Designing an antibody against a sporulation protein from Oscillospiraceae

The surface our antibody covers is a patch of strands and connecting loops on a sporulation protein from Oscillospiraceae. It presents valines, leucines and a tyrosine, together with acidic and basic side chains. Every structure here is computed, and every outcome is inferred from those models rather than measured.

The target sequence: MNKRNKDGGGFLRDFDCRQPVIEFTGNRNAVIYGCKGVAEYGEDVIRVNTGSLIVSFFGKNLELKSLNTTTLEIGGFINDVQFTY

The starting antibody Fv: VH: DVQLQESGPSLVKPSQTLSLTCSVTGDTIPVNLYSWIRKFPGNRLEYMGYVLGEVQTDYNPSLKSRISITRDTSKNQYYLDLNSVTTEDTATYYCANRGVRYWGQGTLVTVSA VL: DIVLTQSPATLSVTPGNSVSLSCRASQSIDNYLHWYQQKSHESPRLLIKYASQRVSGIPSRFSGSGSGTDFTLSINSVETEDFGMYFCQQRLNLLGTFGGGTKLEIK

Structure prediction before any mutation:
Amino acid sequence: MNKRNKDGGGFLRDFDCRQPVIEFTGNRNAVIYGCKGVAEYGEDVIRVNTGSLIVSFFGKNLELKSLNTTTLEIGGFINDVQFTY
Amino acid sequence: DVQLQESGPSLVKPSQTLSLTCSVTGDTIPVNLYSWIRKFPGNRLEYMGYVLGEVQTDYNPSLKSRISITRDTSKNQYYLDLNSVTTEDTATYYCANRGVRYWGQGTLVTVSA
Amino acid sequence: DIVLTQSPATLSVTPGNSVSLSCRASQSIDNYLHWYQQKSHESPRLLIKYASQRVSGIPSRFSGSGSGTDFTLSINSVETEDFGMYFCQQRLNLLGTFGGGTKLEIK
């Protein structure tokens, strides 16, 4: 979200122009761009640190299909996604 | 089925480097998490560190100055190097994968003069 | 640093009786806590993941509960094969620390 004070109310102090992008192919594949690392890696839960928040993937037979310094790909049955700070 | 086997010397002299190998069979996951854990004689466990794929590695802060965990994907092997050992490093060393779900048998390493 | 304190350090029980083992975290770890069993001369094995989820193949007499900072592993009707060490591990991050362990021994 790139919202540059369109509401005119408060000054945006820490607007993060670099947001993670998550692309889903159904509920069987997700690609995350802009990740900082993996916080948890299991068959039922994969948690990804994106810097500003943690993205948690819940499901069955989860696995990392690929991983580099900024991007990761998750496969398996994705049942739920949660965002925490 | 995933199987892990630790190998290396059972006796190491103080000040030397302890080097262990974890050989893995049956693991088909493209990106895997491999960890080293040790159990001291007093039955305490210590998580030593991990390697995730080829890009994410981290170590227990108490060991960070002298530990290295590496891999050779062509051999399906993972390595632990612990430098400058003392008798306090005497322990049973385990390798584990998938967030410590599967464990090797462990190998006892004694550090003594 | 997340410290896990397990109590009691040693628990003596007659087979057939039930026991509860405690793990307390120094800060909230939600449900990111695992329980392990290690019998003599064996490798640790995972019993309970995410505080309460029993791993496939683990007998139903094992159960876990708790969240936040206080966690309990319960064993109903302890059997002779259950004696050994029990460890909790936090998994809020990949450098998961372990508790000091509880030794379950025959009374």
């Amino acid at each position: 979200m790139n919202k540059r004070n369109k509401d005119g109310g408060g000054f945006l102090r820490d607007f993060d122009c670099r947001q993670p992008v998550i692309e889903f192919t159904g509920n069987r594949n997700a690609v995350i761009y802009g990740c900082k690392g993996v916080a948890e890696y299991g068959e039922d839960v994969i948690r990804v640190n994106t810097g500003s928040l943690i993205v948690s993937f819940f499901g069955k037979n989860l696995e990392l299909k690929s991983l580099n310094t900024t991007t990761l790909e998750i496969g398996g049955f994705i049942n739920d996604v949660q965002f925490t700070y | 089925d995933v199987q892990l086997q630790e190998s290396g010397p059972s006796l190491v002299k103080p000040s030397q480097t302890l080097s262990l190998t974890c050989s893995v069979t049956g693991d088909t996951i493209p990106v895997n998490l491999y960890s080293w854990i040790r159990k001291f004689p007093g039955n305490r466990l210590e998580y030593m560190g991990y390697v995730l794929g080829e890009v994410q590695t981290d170590y227990n802060p108490s060991l960070k100055s002298r530990i290295s965990i590496t891999r050779d994907t062509s051999k399906n092997q993972y390595y632990l190097d612990l430098n400058s050992v003392t008798t306090e490093d005497t322990a049973t060393y385990y390798c584990a994968n998938r967030g410590v779900r599967y464990w090797g048998q462990g190998t006892l390493v004694t550090v003594s003069a | 640093d997340i410290v896990l304190t397990q109590s009691p350090a040693t628990l003596s029980v007659t087979p057939g009786n039930s026991v509860s083992l405690s793990c307390r975290a120094s800060q909230s770890i939600d449900n990111y806590l695992h329980w392990y069993q290690q019998k003599s001369h064996e490798s640790p094995r995972l019993l309970i993941k995410y505080a309460s989820q029993r791993v496939s193949g683990i007998p139903s007499r094992f159960s876990g509960s708790g969240s936040g900072t206080d966690f309990t592993l319960s064993i109903n009707s302890v059997e002779t094969e259950d004696f050994g060490m029990y460890f909790c591990q936090q998994r809020l991050n990949l450098l998961g620390t372990f508790g000091g362990g509880t030794k379950l021994e025959i009374k």

Numbering runs sequentially along each chain. At the start, heavy-chain CDR-H1 and CDR-H2 cover target V38, Y41 and the stretch from L64 to T69, while CDR-H3 pairs with target E43. The light chain lies over target A39, E40, D44, V45 and R47. Each mutant is built on the best design so far, the baseline, and compared with it.

What does light-chain K49T, in the framework, do? Predicted binding is about the same, so the starting design remains the baseline. The lysine forms a salt bridge with target D44, whereas the short, neutral threonine makes no consistent contact. Backbone hydrogen bonds appear from heavy-chain V31 to target L64 and from light-chain R91 to target R47, and may offset the loss.

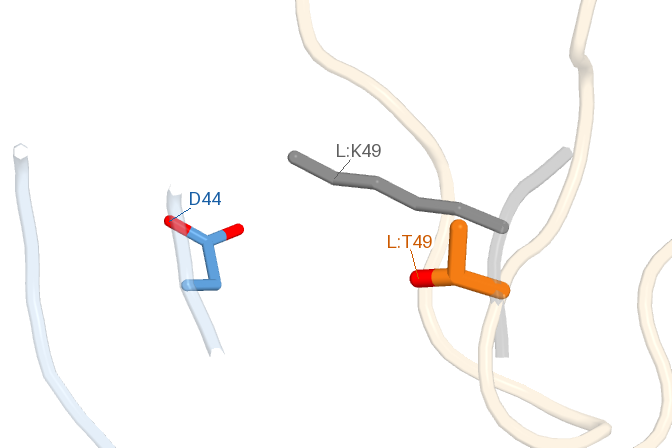
Light-chain K49T beside target D44, with the old side chain gray, the new one orange and the target blue. Only one of the repeated predictions is pictured each time, with dashes for its possible hydrogen bonds; a bond that most other predictions lack is treated as absent in the text.

How does heavy-chain L52I, in CDR-H2, fare? Predicted binding is stronger, and this mutant becomes the baseline. Leucine rests against target V38, Y41, L64 and L67, while isoleucine keeps only V38 and L67. Light-chain contacts go too, including the R91 salt bridge to target E40. However, heavy-chain V31 gains a backbone hydrogen bond with target L64, and heavy-chain R98 reaches target G42. Branching nearer the backbone may help the heavy-chain loops settle.

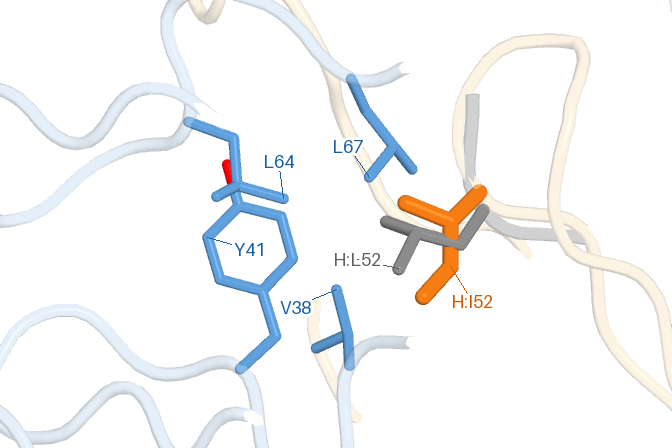
Heavy-chain L52I with target V38, Y41, L64 and L67.

What follows from heavy-chain L33G, in CDR-H1? Predicted binding is much weaker. Leucine lies against target Y41, and with glycine the antibody can no longer be placed reliably on the target. Losing the side chain probably both uncovers the tyrosine and loosens the loop.

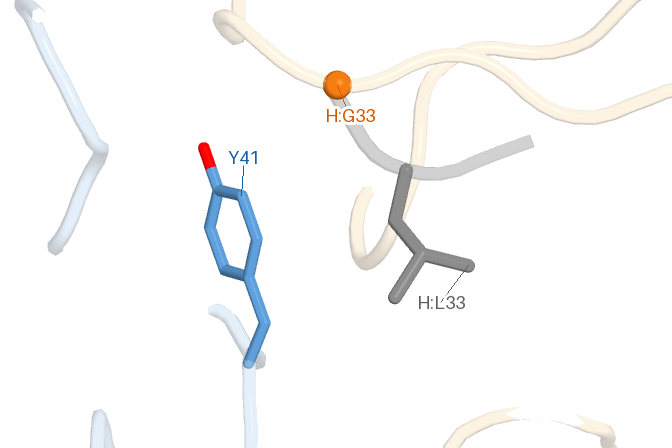
Heavy-chain L33G next to target Y41.

And heavy-chain P30R, in the same loop? This mutant has far weaker predicted binding. Proline sits against target E63 and K65, but arginine finds no lasting partner, even with that glutamate available. The antibody shifts, and heavy-chain V31 loses its backbone bond to target L64, suggesting that the rigid proline helps shape the loop.

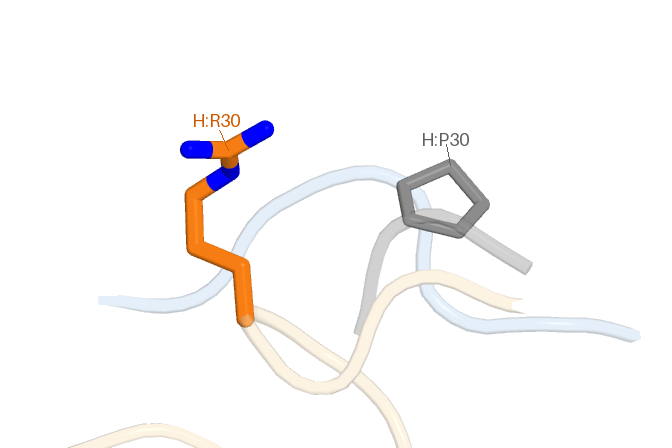
Heavy-chain P30R, with the old binder laid onto the new pose.

Where does heavy-chain N32S, also in CDR-H1, take us? To much weaker predicted binding. Asparagine and serine both only graze target Y41, so direct contact explains little. Elsewhere, heavy-chain P30 leaves target E63, and heavy-chain R98 leaves target Y41 and G42. The asparagine may help position these other residues.

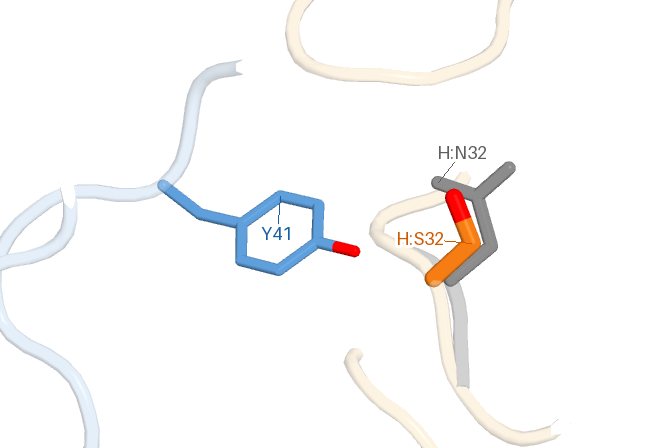
Heavy-chain N32S near target Y41.

What would you expect from light-chain Y32R, in CDR-L1? It strengthens predicted binding and joins heavy-chain L52I in the baseline. Tyrosine lies along target R47 and hydrogen-bonds to it. Arginine stays against R47 but trades that bond for a close approach of like charges, normally a cost. Nearby target E40 may compensate, and heavy-chain I52 now touches target Y41, though neither explanation is certain.

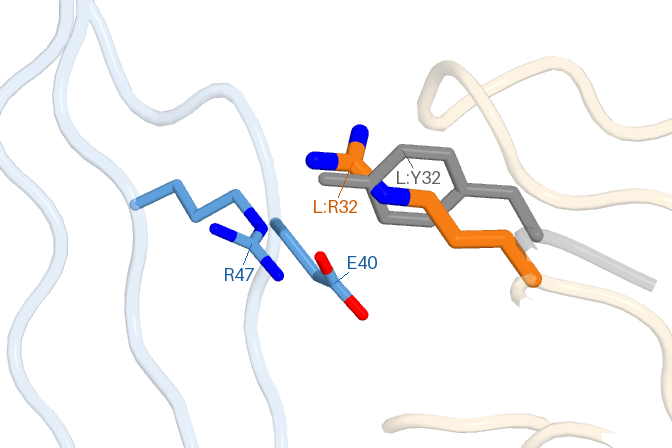
Light-chain Y32R with target E40 and R47.

How about light-chain N93S, in CDR-L3? Predicted binding is essentially unchanged, and the edit is not kept. Neither side chain holds a contact with the target, which fits an uneventful exchange of small polar residues.

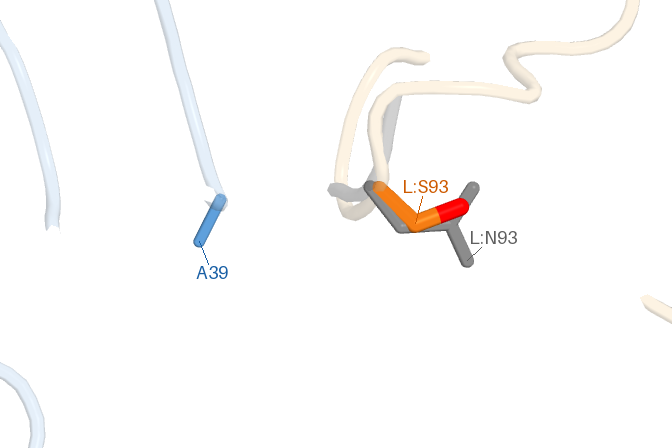
Light-chain N93S near target A39.

What happens with heavy-chain V100L, in CDR-H3? Stronger binding is predicted, and the baseline takes on this edit too. Neither valine nor leucine consistently touches the target, so the effect is presumably indirect. Heavy-chain R98 gains a hydrogen bond to the backbone of target G42, while heavy-chain R101 gives up its salt bridge with target E43. Leucine may favor a loop shape that seats R98 better.

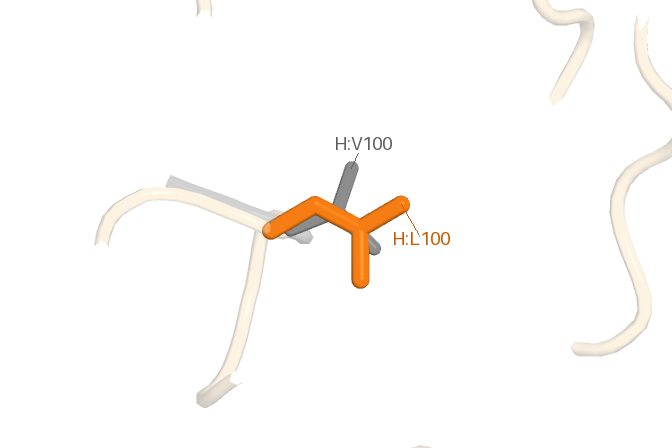
A close-up of heavy-chain V100L.

What does heavy-chain I52V bring? Predicted binding becomes much weaker. Isoleucine in this baseline spans target V38, Y41 and L67, whereas valine reaches only L67. It has the same branching but one carbon fewer, and seems too short to fill this hydrophobic space.

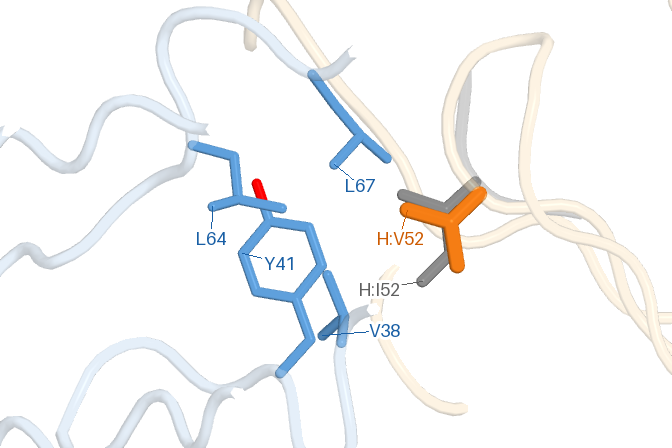
Heavy-chain I52V with target V38, Y41, L64 and L67.

How does light-chain L94R, in CDR-L3, compare? Its predicted binding is weaker. Leucine covers target A39, and arginine makes no regular contact in its place. An alanine methyl group offers a charged side chain little, and no salt bridge forms with neighboring target E40.

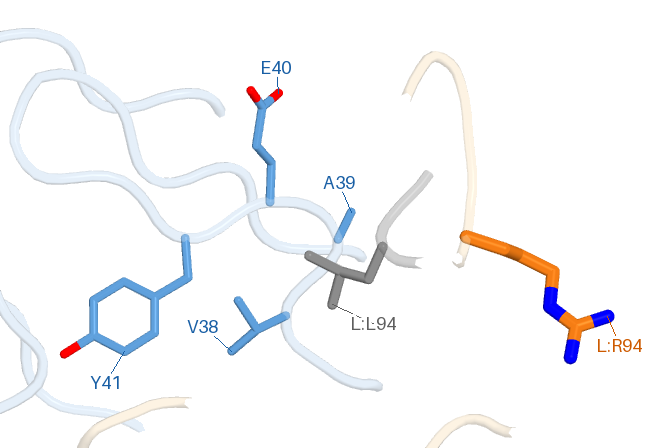
Light-chain L94R beside target V38, A39, E40 and Y41.

What comes of heavy-chain L33F? A large drop in predicted binding. Phenylalanine meets target Y41 as leucine does, but heavy-chain V31 loses its backbone bond with target L64, and heavy-chain R98 loses both its contact with target Y41 and its bond to target G42. The ring may crowd its surroundings. Taken with glycine, this suggests a need for a side chain of intermediate size.

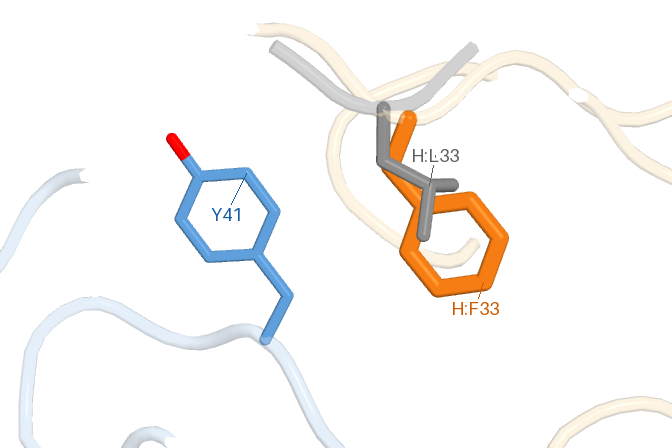
Heavy-chain L33F next to target Y41.

What is your guess for heavy-chain I29K, in CDR-H1? Predicted binding is far weaker. Isoleucine only brushes target Y41, E63 and L64, while lysine forms a salt bridge with E63. Yet heavy-chain P30 loses that glutamate, the backbone bond between heavy-chain V31 and target L64 breaks, and light-chain K49 loses a salt bridge with target E43. The new charge pair may come at the expense of the loop's fit.

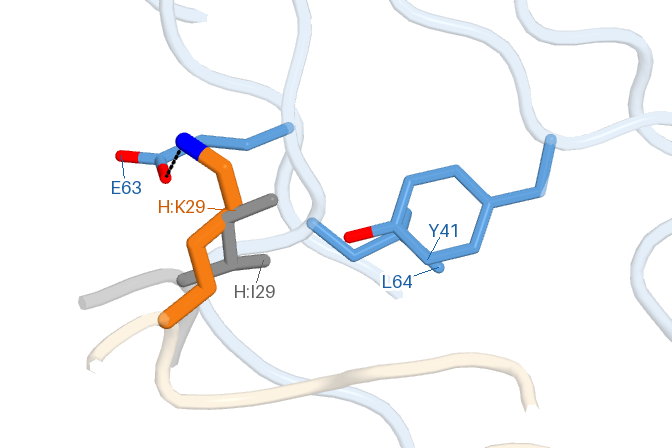
Heavy-chain I29K with target Y41, E63 and L64.

And heavy-chain Q56W, in CDR-H2? The prediction is much weaker binding. Glutamine lies over target G37 and V38 and hydrogen-bonds to the V38 backbone. Tryptophan also reaches target C35, L67, T69 and L72, and bonds to the T69 backbone instead, while heavy-chain I52 loses target Y41. The broader coverage apparently cannot replace the original bond and the fit around it.

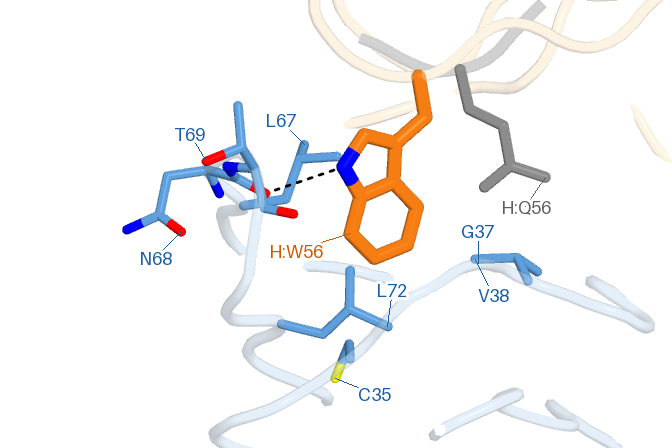
Heavy-chain Q56W among target C35, G37, V38, L67, T69 and L72.

Which way does heavy-chain V31F, in CDR-H1, go? Toward weaker predicted binding. Phenylalanine keeps valine's backbone hydrogen bonds to target Y41 and L64 and its contacts with L64, S66 and L67, and adds target K65. The only loss is between heavy-chain P30 and target E63. The ring may nudge its neighbor, but the contacts do not clearly explain the result.

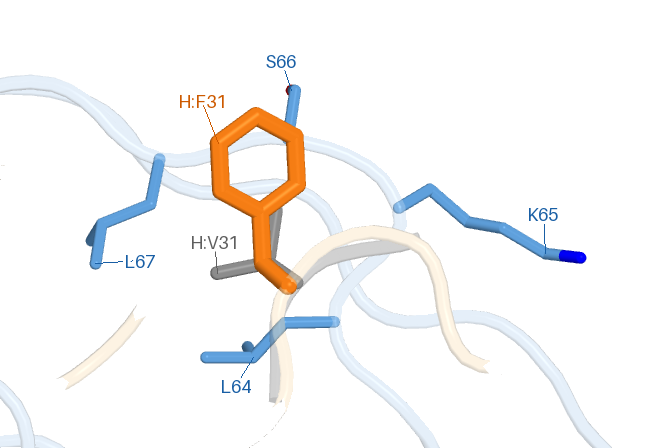
Heavy-chain V31F along target L64, K65, S66 and L67.

What about heavy-chain I52F? Predicted binding weakens sharply. The ring retains isoleucine's partners and adds target L64, but heavy-chain V31 loses its hydrogen bond to target Y41, heavy-chain R98 leaves that tyrosine, and heavy-chain P30 leaves target E63. The extra bulk probably displaces the other loops.

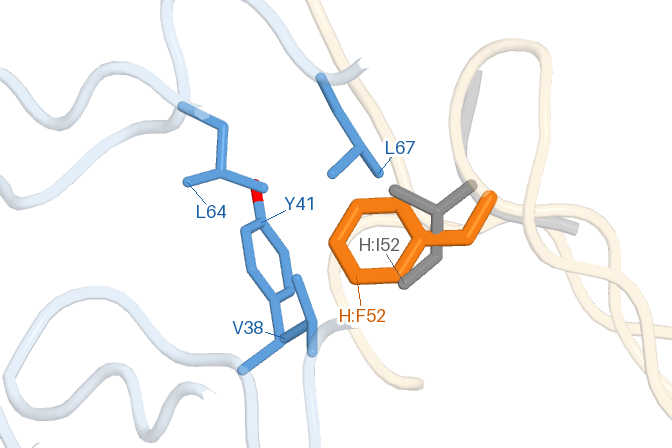
Heavy-chain I52F with target V38, Y41, L64 and L67.

How does heavy-chain I52M turn out? Much weaker binding is predicted. Methionine keeps target V38 and L67 but loses Y41, as do heavy-chain L33 and R98, and the bond from R98 to target G42 disappears. A flexible, unbranched side chain seems to support this cluster poorly, hydrophobic though it is.

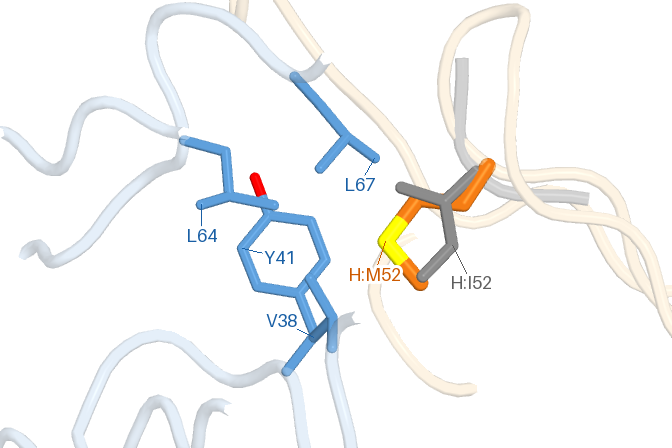
Heavy-chain I52M with target V38, Y41, L64 and L67.

What does heavy-chain I52E give? Far weaker predicted binding, with no dependable placement of the antibody. Where isoleucine meets target V38, Y41 and L67, glutamate would have to shed water and bury its charge against a largely nonpolar surface, which is the likely cost.

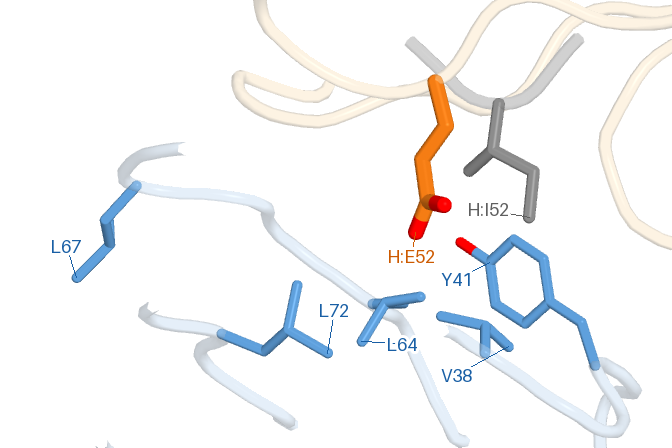
Heavy-chain I52E with target V38, Y41, L64, L67 and L72.

What is the effect of heavy-chain N32E? Predicted binding is weaker. Glutamate, like asparagine, hardly meets target Y41. Heavy-chain I29 takes over from P30 against target E63, heavy-chain V31 loses its backbone bond to target L64, and heavy-chain R98 leaves target Y41. As with serine, the losses fall on other residues, again suggesting a structural role for asparagine.

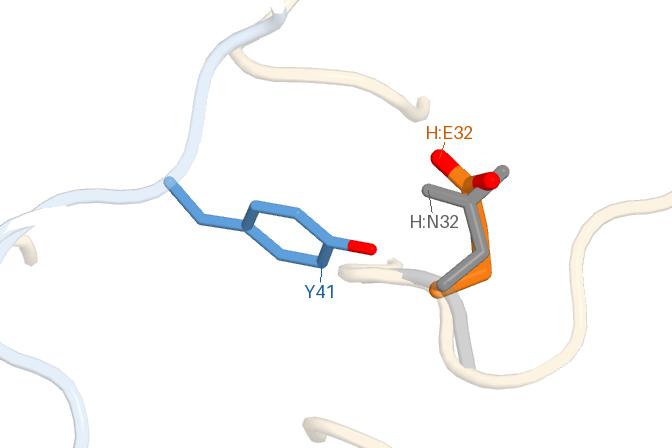
Heavy-chain N32E near target Y41.

The best design overall carries heavy-chain L52I + V100L and light-chain Y32R. Its predicted binding is much stronger than that of the start, and its interface is modelled with confidence.

The final sequences: VH: DVQLQESGPSLVKPSQTLSLTCSVTGDTIPVNLYSWIRKFPGNRLEYMGYVIGEVQTDYNPSLKSRISITRDTSKNQYYLDLNSVTTEDTATYYCANRGLRYWGQGTLVTVSA VL: DIVLTQSPATLSVTPGNSVSLSCRASQSIDNRLHWYQQKSHESPRLLIKYASQRVSGIPSRFSGSGSGTDFTLSINSVETEDFGMYFCQQRLNLLGTFGGGTKLEIK

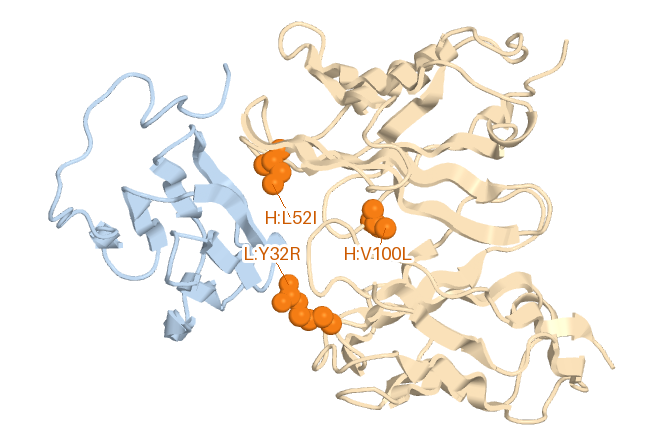
The whole final complex, with the target pale blue, the binder pale orange and side chains that differ from the start as orange spheres.

So what does this target want from a binder? The predictions favor closely fitted aliphatic side chains over target V38, Y41, L64 and L67: isoleucine at heavy-chain 52, leucine at heavy-chain 33 and valine at heavy-chain 31. They also favor hydrogen bonds to the target backbone, from heavy-chain V31 to L64, Q56 to V38, and R98 to G42 and L62. Heavy-chain I29, P30, N32 and L100 are preferred as well, probably because they shape the loops.

On the light-chain side, the favored design places nonpolar L94 over target A39 and Y50 against target E40 and V45. Positive side chains face the acidic residues: in the final model, light-chain R32 forms a salt bridge with target E40, and light-chain K49 pairs with target E43 and D44, although threonine does about as well there in the starting design.

The predictions argue against aromatic rings at heavy-chain 31, 33, 52 and 56, and against smaller side chains at heavy-chain 32, 33 and 52. They also disfavor the charges tried at heavy-chain 29, 30, 32 and 52 and at light-chain 94. In these models, an added contact seldom pays when it disturbs the fit around target Y41 and L64.